The target is a carrier domain-containing protein from a Verrucomicrobiota bacterium: MPTELTDEQIKKVNHEFRRCREGTAEAIINLRRTGDTALIPEILRGIVWRYVRPEAREQVEKASLETPLSALGMDSLMMLEVVLDVQDALDVTVEDAELRRVKTFNDVSELLMQRFTEIHQAA

The starting design is a 66-residue minibinder: MSAEELERLFEELLERYPGTEAGYHVRRIYRHFERRRRRRGLSPSSRRSFRRNLEILLEHFGARLQ

Co-folded model of the target and the binder:
């Protein structure tokens, strides 16, 4: 059975992620309803979009999955904000050691998909 | 650092920097800390992550607030 979300839960997600790239909050709601981890790369991109400088946003929208996150001009504070939002959106925890090993959008997306599956879908 | 020690650190930083840009980020991290503590408790890895998050923040803003 799909997970039902209350109107208040939907409103909270829409408010909390309102500053992300268009469609990000909707993708988070769909992830919570369906568990479809294929939505996670788009969610990650939308959250990264929020925290980069405005002039880098077009680059974030066009970035291939092999794009290094460092190429987007993110400093340690920006990455901290992204990680906090991603952990909240997906209800997962990511270890610092794991984050040090990832370089690209694809690396982060695969890590997140694995953690989401382990926490929410593993028996 | 224990969860109790982390909580005291959050509270001290919030009192020290109530209306600053650094204070905004401390409050945000603290909200995540409280949600995590209530929902699942704080594992050693979670405590390390929150401590590291505060270290990043303090390093970034520390010179301007001290």
């Amino acid at each position: 059975m799909p997970t039902e979300l209350t109107d208040e839960q939907i409103k909270k997600v829409n408010h909390e992620f309102r500053r992300c790239r268009e469609g990000t909050a909707e993708a988070i709601i769909n992830l919570r309803r369906t568990g479809d981890t294929a939505l996670i790369p788009e969610i990650l991109r939308g959250i990264v979009w929020r925290y980069v400088r405005p002039e880098a946003r077009e680059q974030v929208e066009k970035a291939s999955l092999e794009t290094p996150l460092s190429a987007l001009g993110m400093d340690s504070l920006m990455m901290l904000e992204v990680v906090l939002d991603v952990q909240d959106a997906l209800d997962v925890t990511v270890e610092d050691a794991e984050l040090r090993r990832v370089k690209t959008f694809n690396d982060v997306s695969e890590l997140l998909m694995q953690r989401f599956t382990e926490i929410h879908q593993a028996a | 650092m224990s969860a109790e020690e982390l909580e005291r650190l959050f509270e001290e930083l919030l009192e020290r920097y109530p209306g600053t840009e650094a204070g905004y980020h401390v409050r945000r991290i603290y909200r995540h800390f409280e949600r995590r503590r209530r929902r699942r408790g704080l594992s050693p890895s979670s405590r390390r992550s929150f401590r590291r998050n505060l270290e990043i923040l303090l390093e970034h803003f520390g010179a301007r607030l001290q």

The site is largely helical and combines a hydrophobic patch, Leu77, Leu80 and Leu84, with an acidic border that includes Glu81, Asp85, Asp88, Asp91, Glu95 and Asp96. The binder meets it with two helices. Helix 2 presents His25, Arg28, His32, Arg35 and Arg39, while helix 3 supplies Ser45, Arg52, Asn53, Ile56 and His60.

All structures and binding effects here are computed, and experiments might show otherwise. Each variant is made from, and compared with, the baseline, which is the best design up to that point.

The first variant combines His32Asp and Ser49Gln and is predicted to leave binding about the same. The binder's His32 lies against target Leu84 and Asp88, whereas aspartate hydrogen-bonds to Gln87. On helix 3, glutamine reaches the backbone of target Asp96, a residue that serine only grazes. Binder Arg28 also trades target Tyr51 and its Glu81 salt bridge for Leu84 and Asp88. Gains and losses may cancel, and neither substitution is kept.

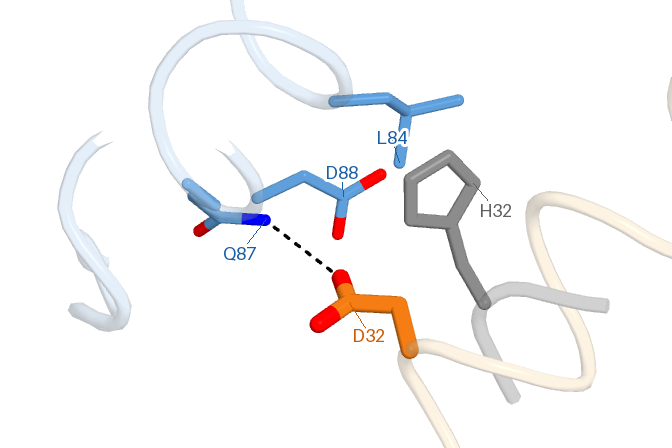
His32Asp, with the old side chain in gray, the new one in orange, and target Leu84, Gln87 and Asp88 in blue. Throughout, dashed lines are the polar contacts of just the one model drawn; a bond that most other predictions lack is treated as absent in the text.

With His32Trp and Phe61Met, predicted binding is essentially unchanged. The broad indole spreads over target Gln87, Asp91, Val92 and Thr93 and hydrogen-bonds to Asp88, while methionine gives up a faint contact with Leu77. The binder shifts, and its Arg28 and Arg35 lose their salt bridges to target Glu81 and Asp88, respectively, which may offset the added packing. The starting design remains the baseline.

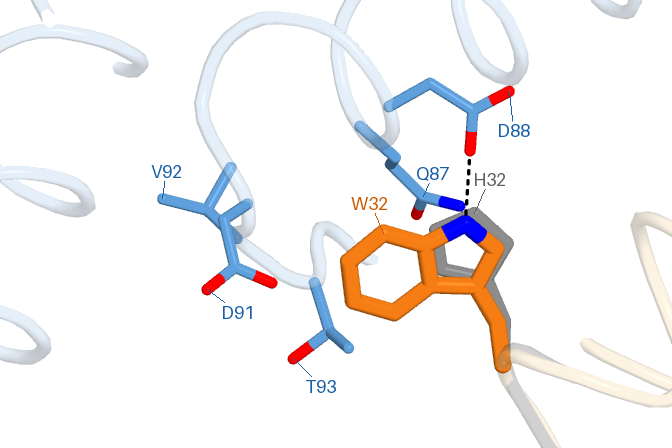
His32Trp beside target Gln87, Asp88, Asp91, Val92 and Thr93, with the old binder superimposed on the new pose.

Arg28His together with Arg40Gln makes little difference to predicted binding. Arg28, on helix 2, pairs with target Glu81 and Asp85 and hydrogen-bonds to Tyr51, but also sits near the target's positive Arg50. Histidine retains only Glu81 as a partner, so relief from repulsion may compensate for the lost salt bridges. Position 40 is marginal to the interface with either residue. The pair is set aside.

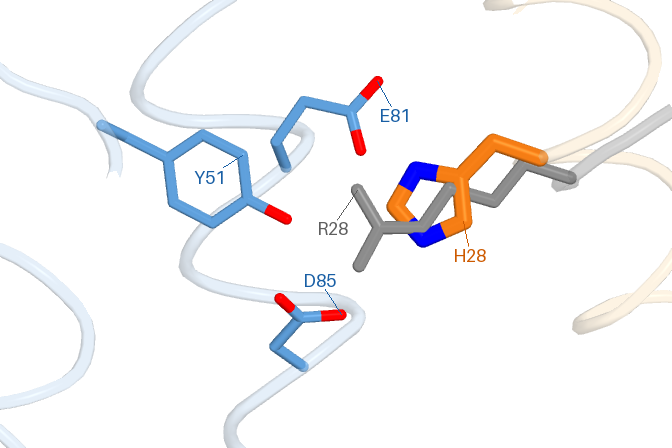
Arg28His with target Tyr51, Glu81 and Asp85.

A variant carrying Arg39Ala and Arg52Tyr is expected to bind about as well as the baseline and is not adopted. The salt bridges to target Asp91 and Asp96 disappear, but so does the repulsion between binder Arg52 and target Arg100. In a shifted pose, binder Arg28 and Ile29 settle against target Leu84. These ion pairs appear dispensable when other contacts can compensate.

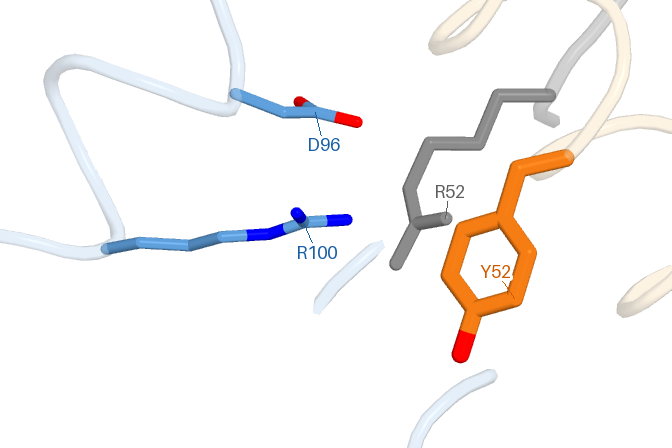
Arg52Tyr with target Asp96 and Arg100.

Arg52Glu with His60Asn is predicted to impair binding, and the baseline stands. The variant cannot be placed reliably on the target, so only the old contacts offer clues. Glutamate would face the target's acidic Asp96, and asparagine would remove the ring that rests on Leu77. Since neutral tyrosine is tolerated at position 52, charge reversal is a plausible cause, though the two helix 3 substitutions cannot be separated.

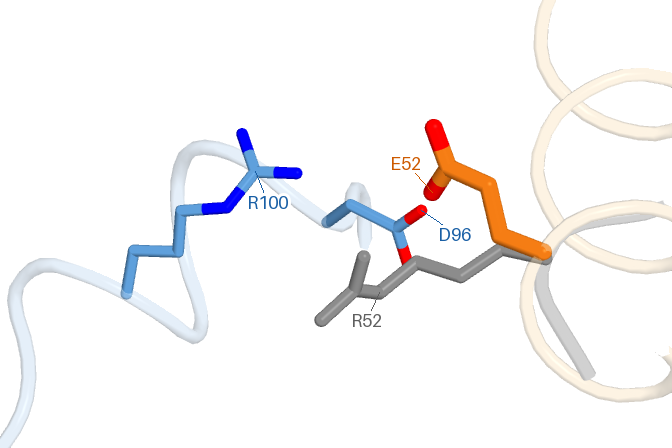
Arg52Glu near target Asp96 and Arg100, with the variant superimposed on the earlier design's pose.

Ile29Val with Arg40His is predicted to improve binding, and both enter the baseline. On helix 2, valine only brushes target Leu80 and Leu84, as isoleucine does, and His40 has no lasting partner. The new packing arises elsewhere: binder Arg28 meets target Leu84 and binder Leu57 meets Leu80, although His32 no longer lies against target Asp88. A smaller residue at 29 may let its neighbours approach the leucines, but its effect is not isolated.

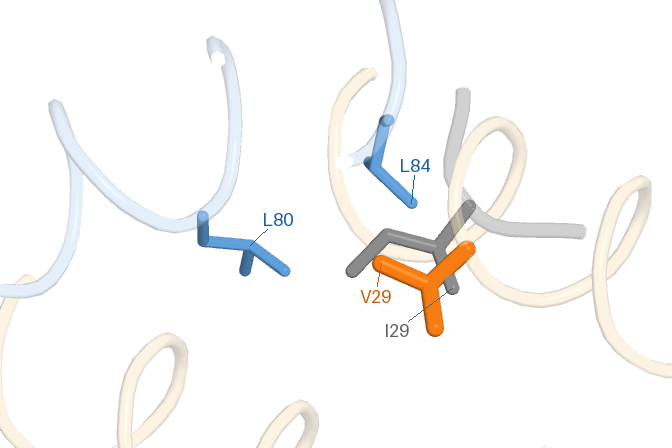
Ile29Val with target Leu80 and Leu84.

The helix 3 substitutions Ser49Thr and Glu55Gln are predicted to improve binding greatly. Where serine only skims target Glu95 and Asp96, threonine hydrogen-bonds to Glu95 and to the Asp96 backbone, and both it and binder Arg52 nestle against Asp96. Its branched side chain may hold the hydroxyl in a useful orientation. Gln55 stays clear of the target, but removing a negative charge could also help near an acidic surface. Both are carried forward.

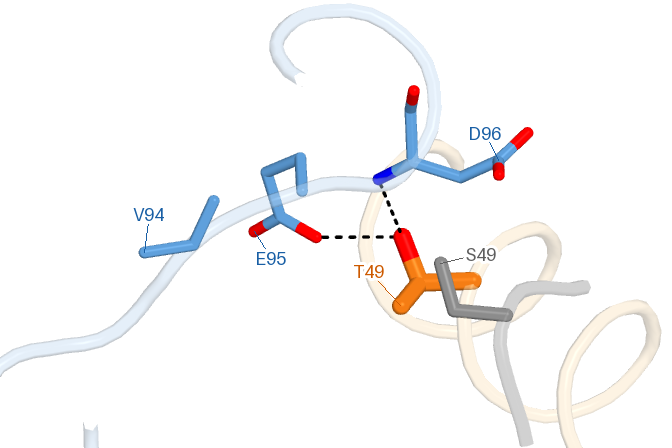
Ser49Thr with target Val94, Glu95 and Asp96.

Introducing Leu13Lys and Phe33Val is predicted to impair binding severely, so neither is retained. Leu13, on helix 1, and Phe33, on helix 2, have no persistent target contacts in the baseline, yet the variant has no dependable bound arrangement. A new charge and a smaller hydrophobic side chain may disturb the binder's own packing.

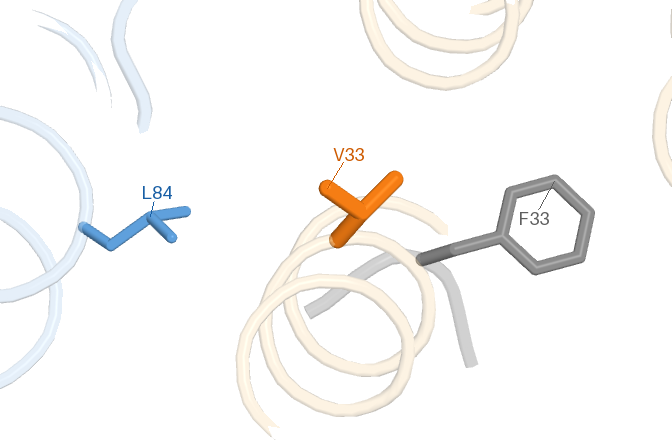
Phe33Val near target Leu84, with the variant overlaid on the earlier design's pose.

For Val29Trp with Arg39Lys, the prediction is sharply impaired binding, and the variant is dropped. Its placement on the target is uncertain. In the baseline, Val29 is just within reach of target Leu80 and Leu84, where an indole could wedge the surfaces apart. Lysine preserves the charge that pairs with target Asp91, and an earlier variant tolerates alanine there, so crowding at 29 is the likelier explanation.

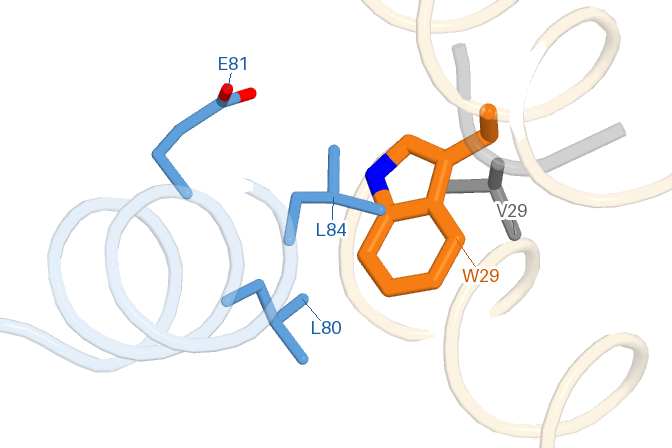
Val29Trp with target Leu80, Glu81 and Leu84.

His32Lys, Arg36Lys and Leu57Pro together are predicted to impair binding greatly and are discarded. Lys32 exchanges hydrogen bonds to target Gln87 and Asp88 for a salt bridge with Asp88. The baseline's Arg36 engages target Gln87, Thr93 and Glu95, whereas lysine, lacking the broad guanidinium group, scarcely reaches Thr93. Pro57 still touches target Leu80, but proline has no backbone NH and may destabilize helix 3. New salt bridges evidently do not make up the difference.

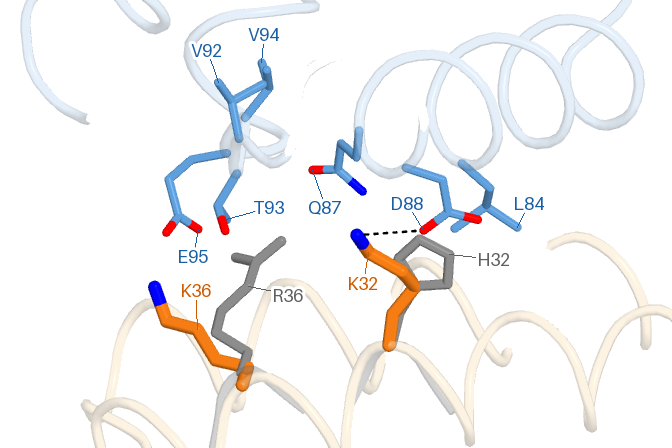
His32Lys and Arg36Lys with target residues including Leu84, Gln87, Asp88, Thr93 and Glu95.

Pairing Pro18Arg, in a binder loop, with Phe33Val is predicted to impair binding markedly, leaving the baseline in place. Neither position holds the target before or after. Even so, binder His25 loses target Glu81, and binder Arg36 loses its hydrogen bond to Gln87. Both variants containing Val33 fare badly, suggesting that phenylalanine supports the binding helix, although a second substitution is present each time.

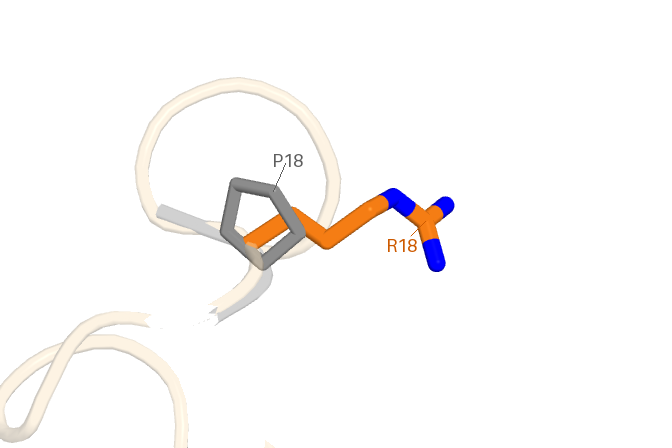
Pro18Arg, with the old binder superimposed on the new pose and no target residue near enough to draw.

The combination of His25Tyr, Arg36Leu and Arg52Lys is predicted to impair binding strongly and is not kept. Tyr25 preserves the contacts with target Glu81, and Lys52 pairs with Asp96, though close to the target's Arg100. Leu36 abandons target Gln87, Thr93 and Glu95. Binder Thr49 also loses Glu95, and binder Arg35 loses Asp88. This again hints that the polar network around Arg36 matters.

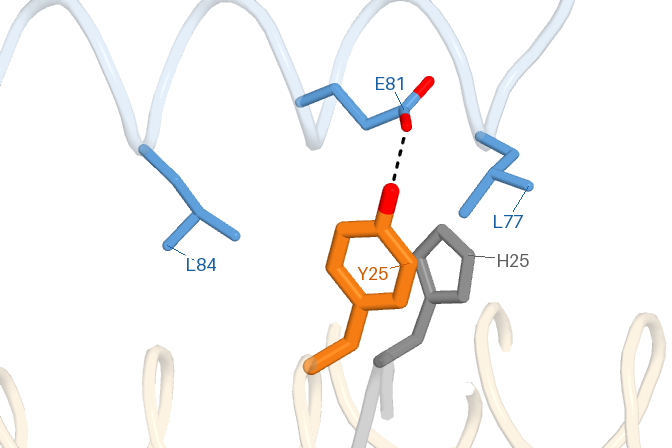
His25Tyr with target Leu77, Glu81 and Leu84.

A variant with Asn53Gln, Leu58Ala and Ala63Ile is predicted to improve binding and becomes the baseline. Gln53, on helix 3, rests against target Leu80 just as asparagine does, while positions 58 and 63 remain off the interface. Glutamine's extra methylene could fit the leucine better, but the contacts do not explain the gain.

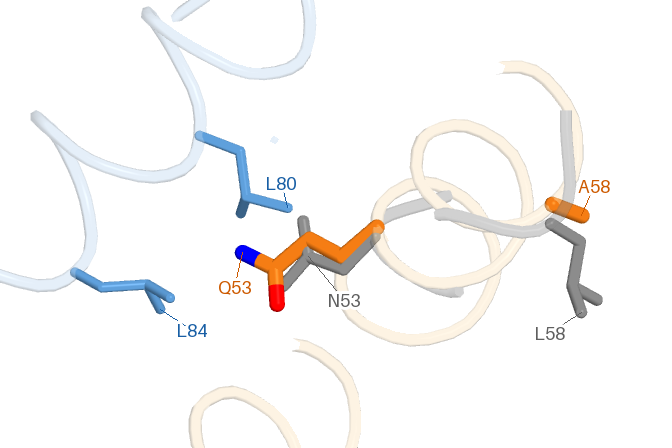
Asn53Gln and Leu58Ala with target Leu80 and Leu84.

When Arg28Tyr, Ser45Met and Phe61Arg are combined, predicted binding is severely impaired, and none is adopted. No trustworthy pose emerges. Tyrosine cannot reproduce the salt bridge from Arg28 to target Asp85, and Arg61 would put a charge where phenylalanine now covers target Leu77. Ser45 has only a glancing contact with target Glu95 to lose. Because histidine is tolerated at 28 in an earlier variant, loss of that charge alone may not account for the result.

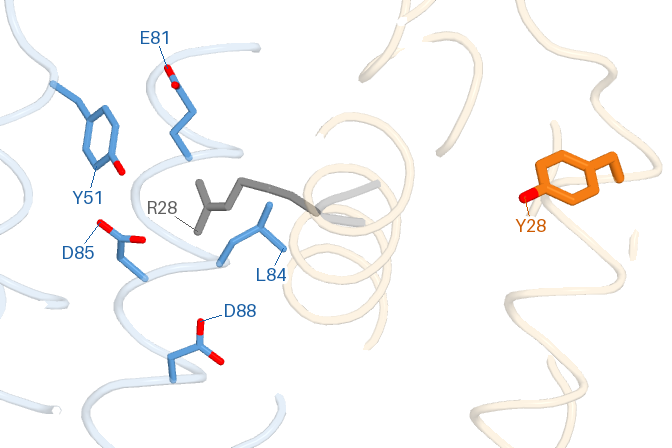
Arg28Tyr among target Tyr51, Glu81, Leu84, Asp85 and Asp88, with the variant overlaid on the earlier design's pose.

Arg31Tyr plus Ile56Thr is predicted to impair binding by a wide margin, so the baseline holds. Tyr31 comes just within reach of target Asp88, Thr56 keeps isoleucine's contact with target Ser76, and binder His32 loses its hydrogen bond to Gln87. These changes seem small for such a loss. Threonine's greater polarity and lower helix propensity may contribute.

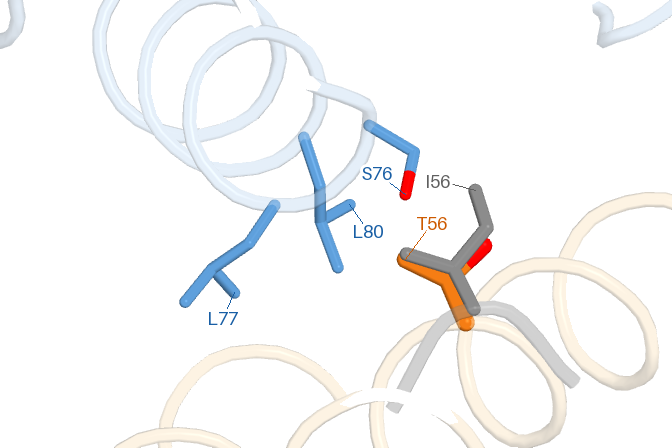
Ile56Thr with target Ser76, Leu77 and Leu80.

Placing lysines on helix 3, through Gln53Lys and His60Lys, is predicted to impair binding greatly. They form salt bridges with target Asp96 and Asp75, respectively, and still lie against Leu80 and Leu77. However, binder Thr49 loses its bond to the Asp96 backbone, Arg52 its packing on that residue, and His25 its contact with target Leu77. Lys53 may compete for a partner that is already well engaged. Neither lysine is carried forward.

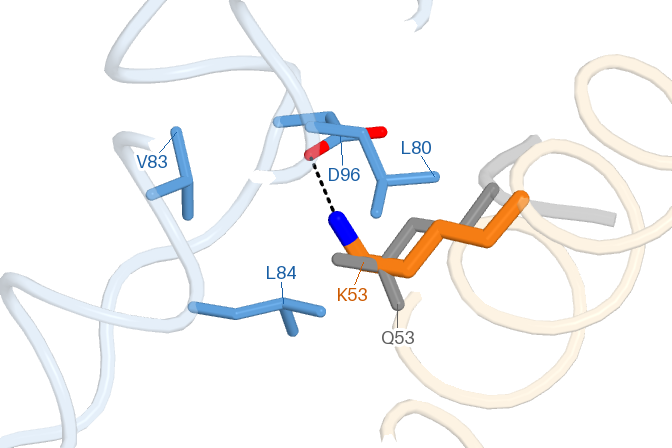
Gln53Lys with target Leu80, Val83, Leu84 and Asp96.

Arg31Lys and Leu57His are jointly predicted to impair binding sharply and are left out. Lys31 gains a salt bridge to target Asp88, and His57 adds a hydrogen bond to Glu81 while staying against Leu80. Meanwhile binder His25 loses its packing on target Leu77 and Glu81, and binder His32 its bond to Gln87. A polar ring may suit the leucine patch poorly and unsettle His25.

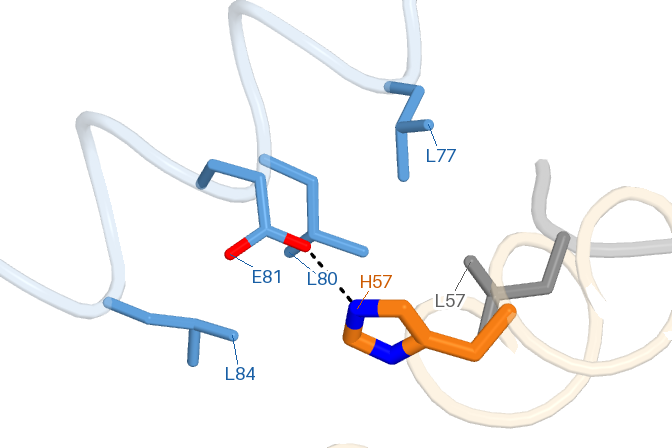
Leu57His with target Leu77, Leu80, Glu81 and Leu84.

The best design overall carries Ile29Val, Arg40His, Ser49Thr, Asn53Gln, Glu55Gln, Leu58Ala and Ala63Ile. It is predicted to bind far better than the starting design, and its interface is modelled with confidence.

Its sequence is: MSAEELERLFEELLERYPGTEAGYHVRRVYRHFERRRRRHGLSPSSRRTFRRQLQILAEHFGIRLQ

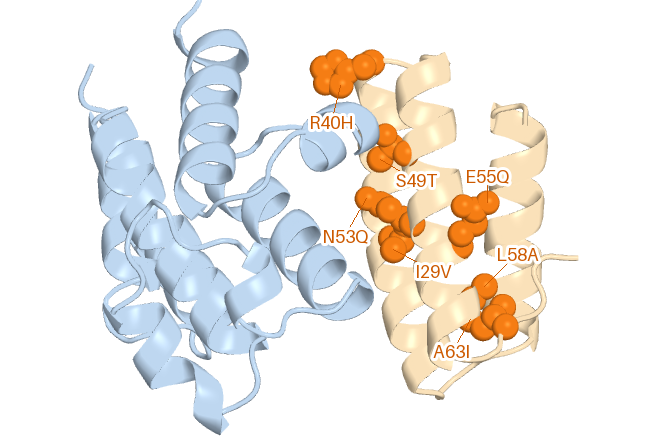
The final complex, with the target in pale blue, the binder in pale orange and side chains that differ from the start as orange spheres.

The predictions favor a binder that covers the target's leucines and makes well-placed polar contacts around them. On helix 3, Ile56 meets target Ser76, Gln53 and Leu57 cover target Leu80, and the rings of His60 and Phe61 cover target Leu77. A small hydroxyl-bearing residue, Thr49, engages target Glu95 and the Asp96 backbone, supported by binder Ser46 and Arg52.

On helix 2, the favored histidines combine packing with hydrogen bonding: His25 at target Leu77 and Glu81, and His32 at target Leu84, Gln87 and Asp88. Arginines at 28, 35, 36 and 39 match target Asp85, Asp88, Glu95 and Asp91, respectively. Arg36 looks especially worth preserving, whereas positions 28, 32 and 39 tolerate some change in the starting design.

Although the substitutions are only seen in combination, the predictions argue against bulk at binder position 29, a smaller residue at 33, an acid at 52, proline or polar replacements at 56 and 57, and new charges over the leucine patch. Even on this acidic target, they favor preserving existing packing and hydrogen bonds over adding salt bridges at their expense.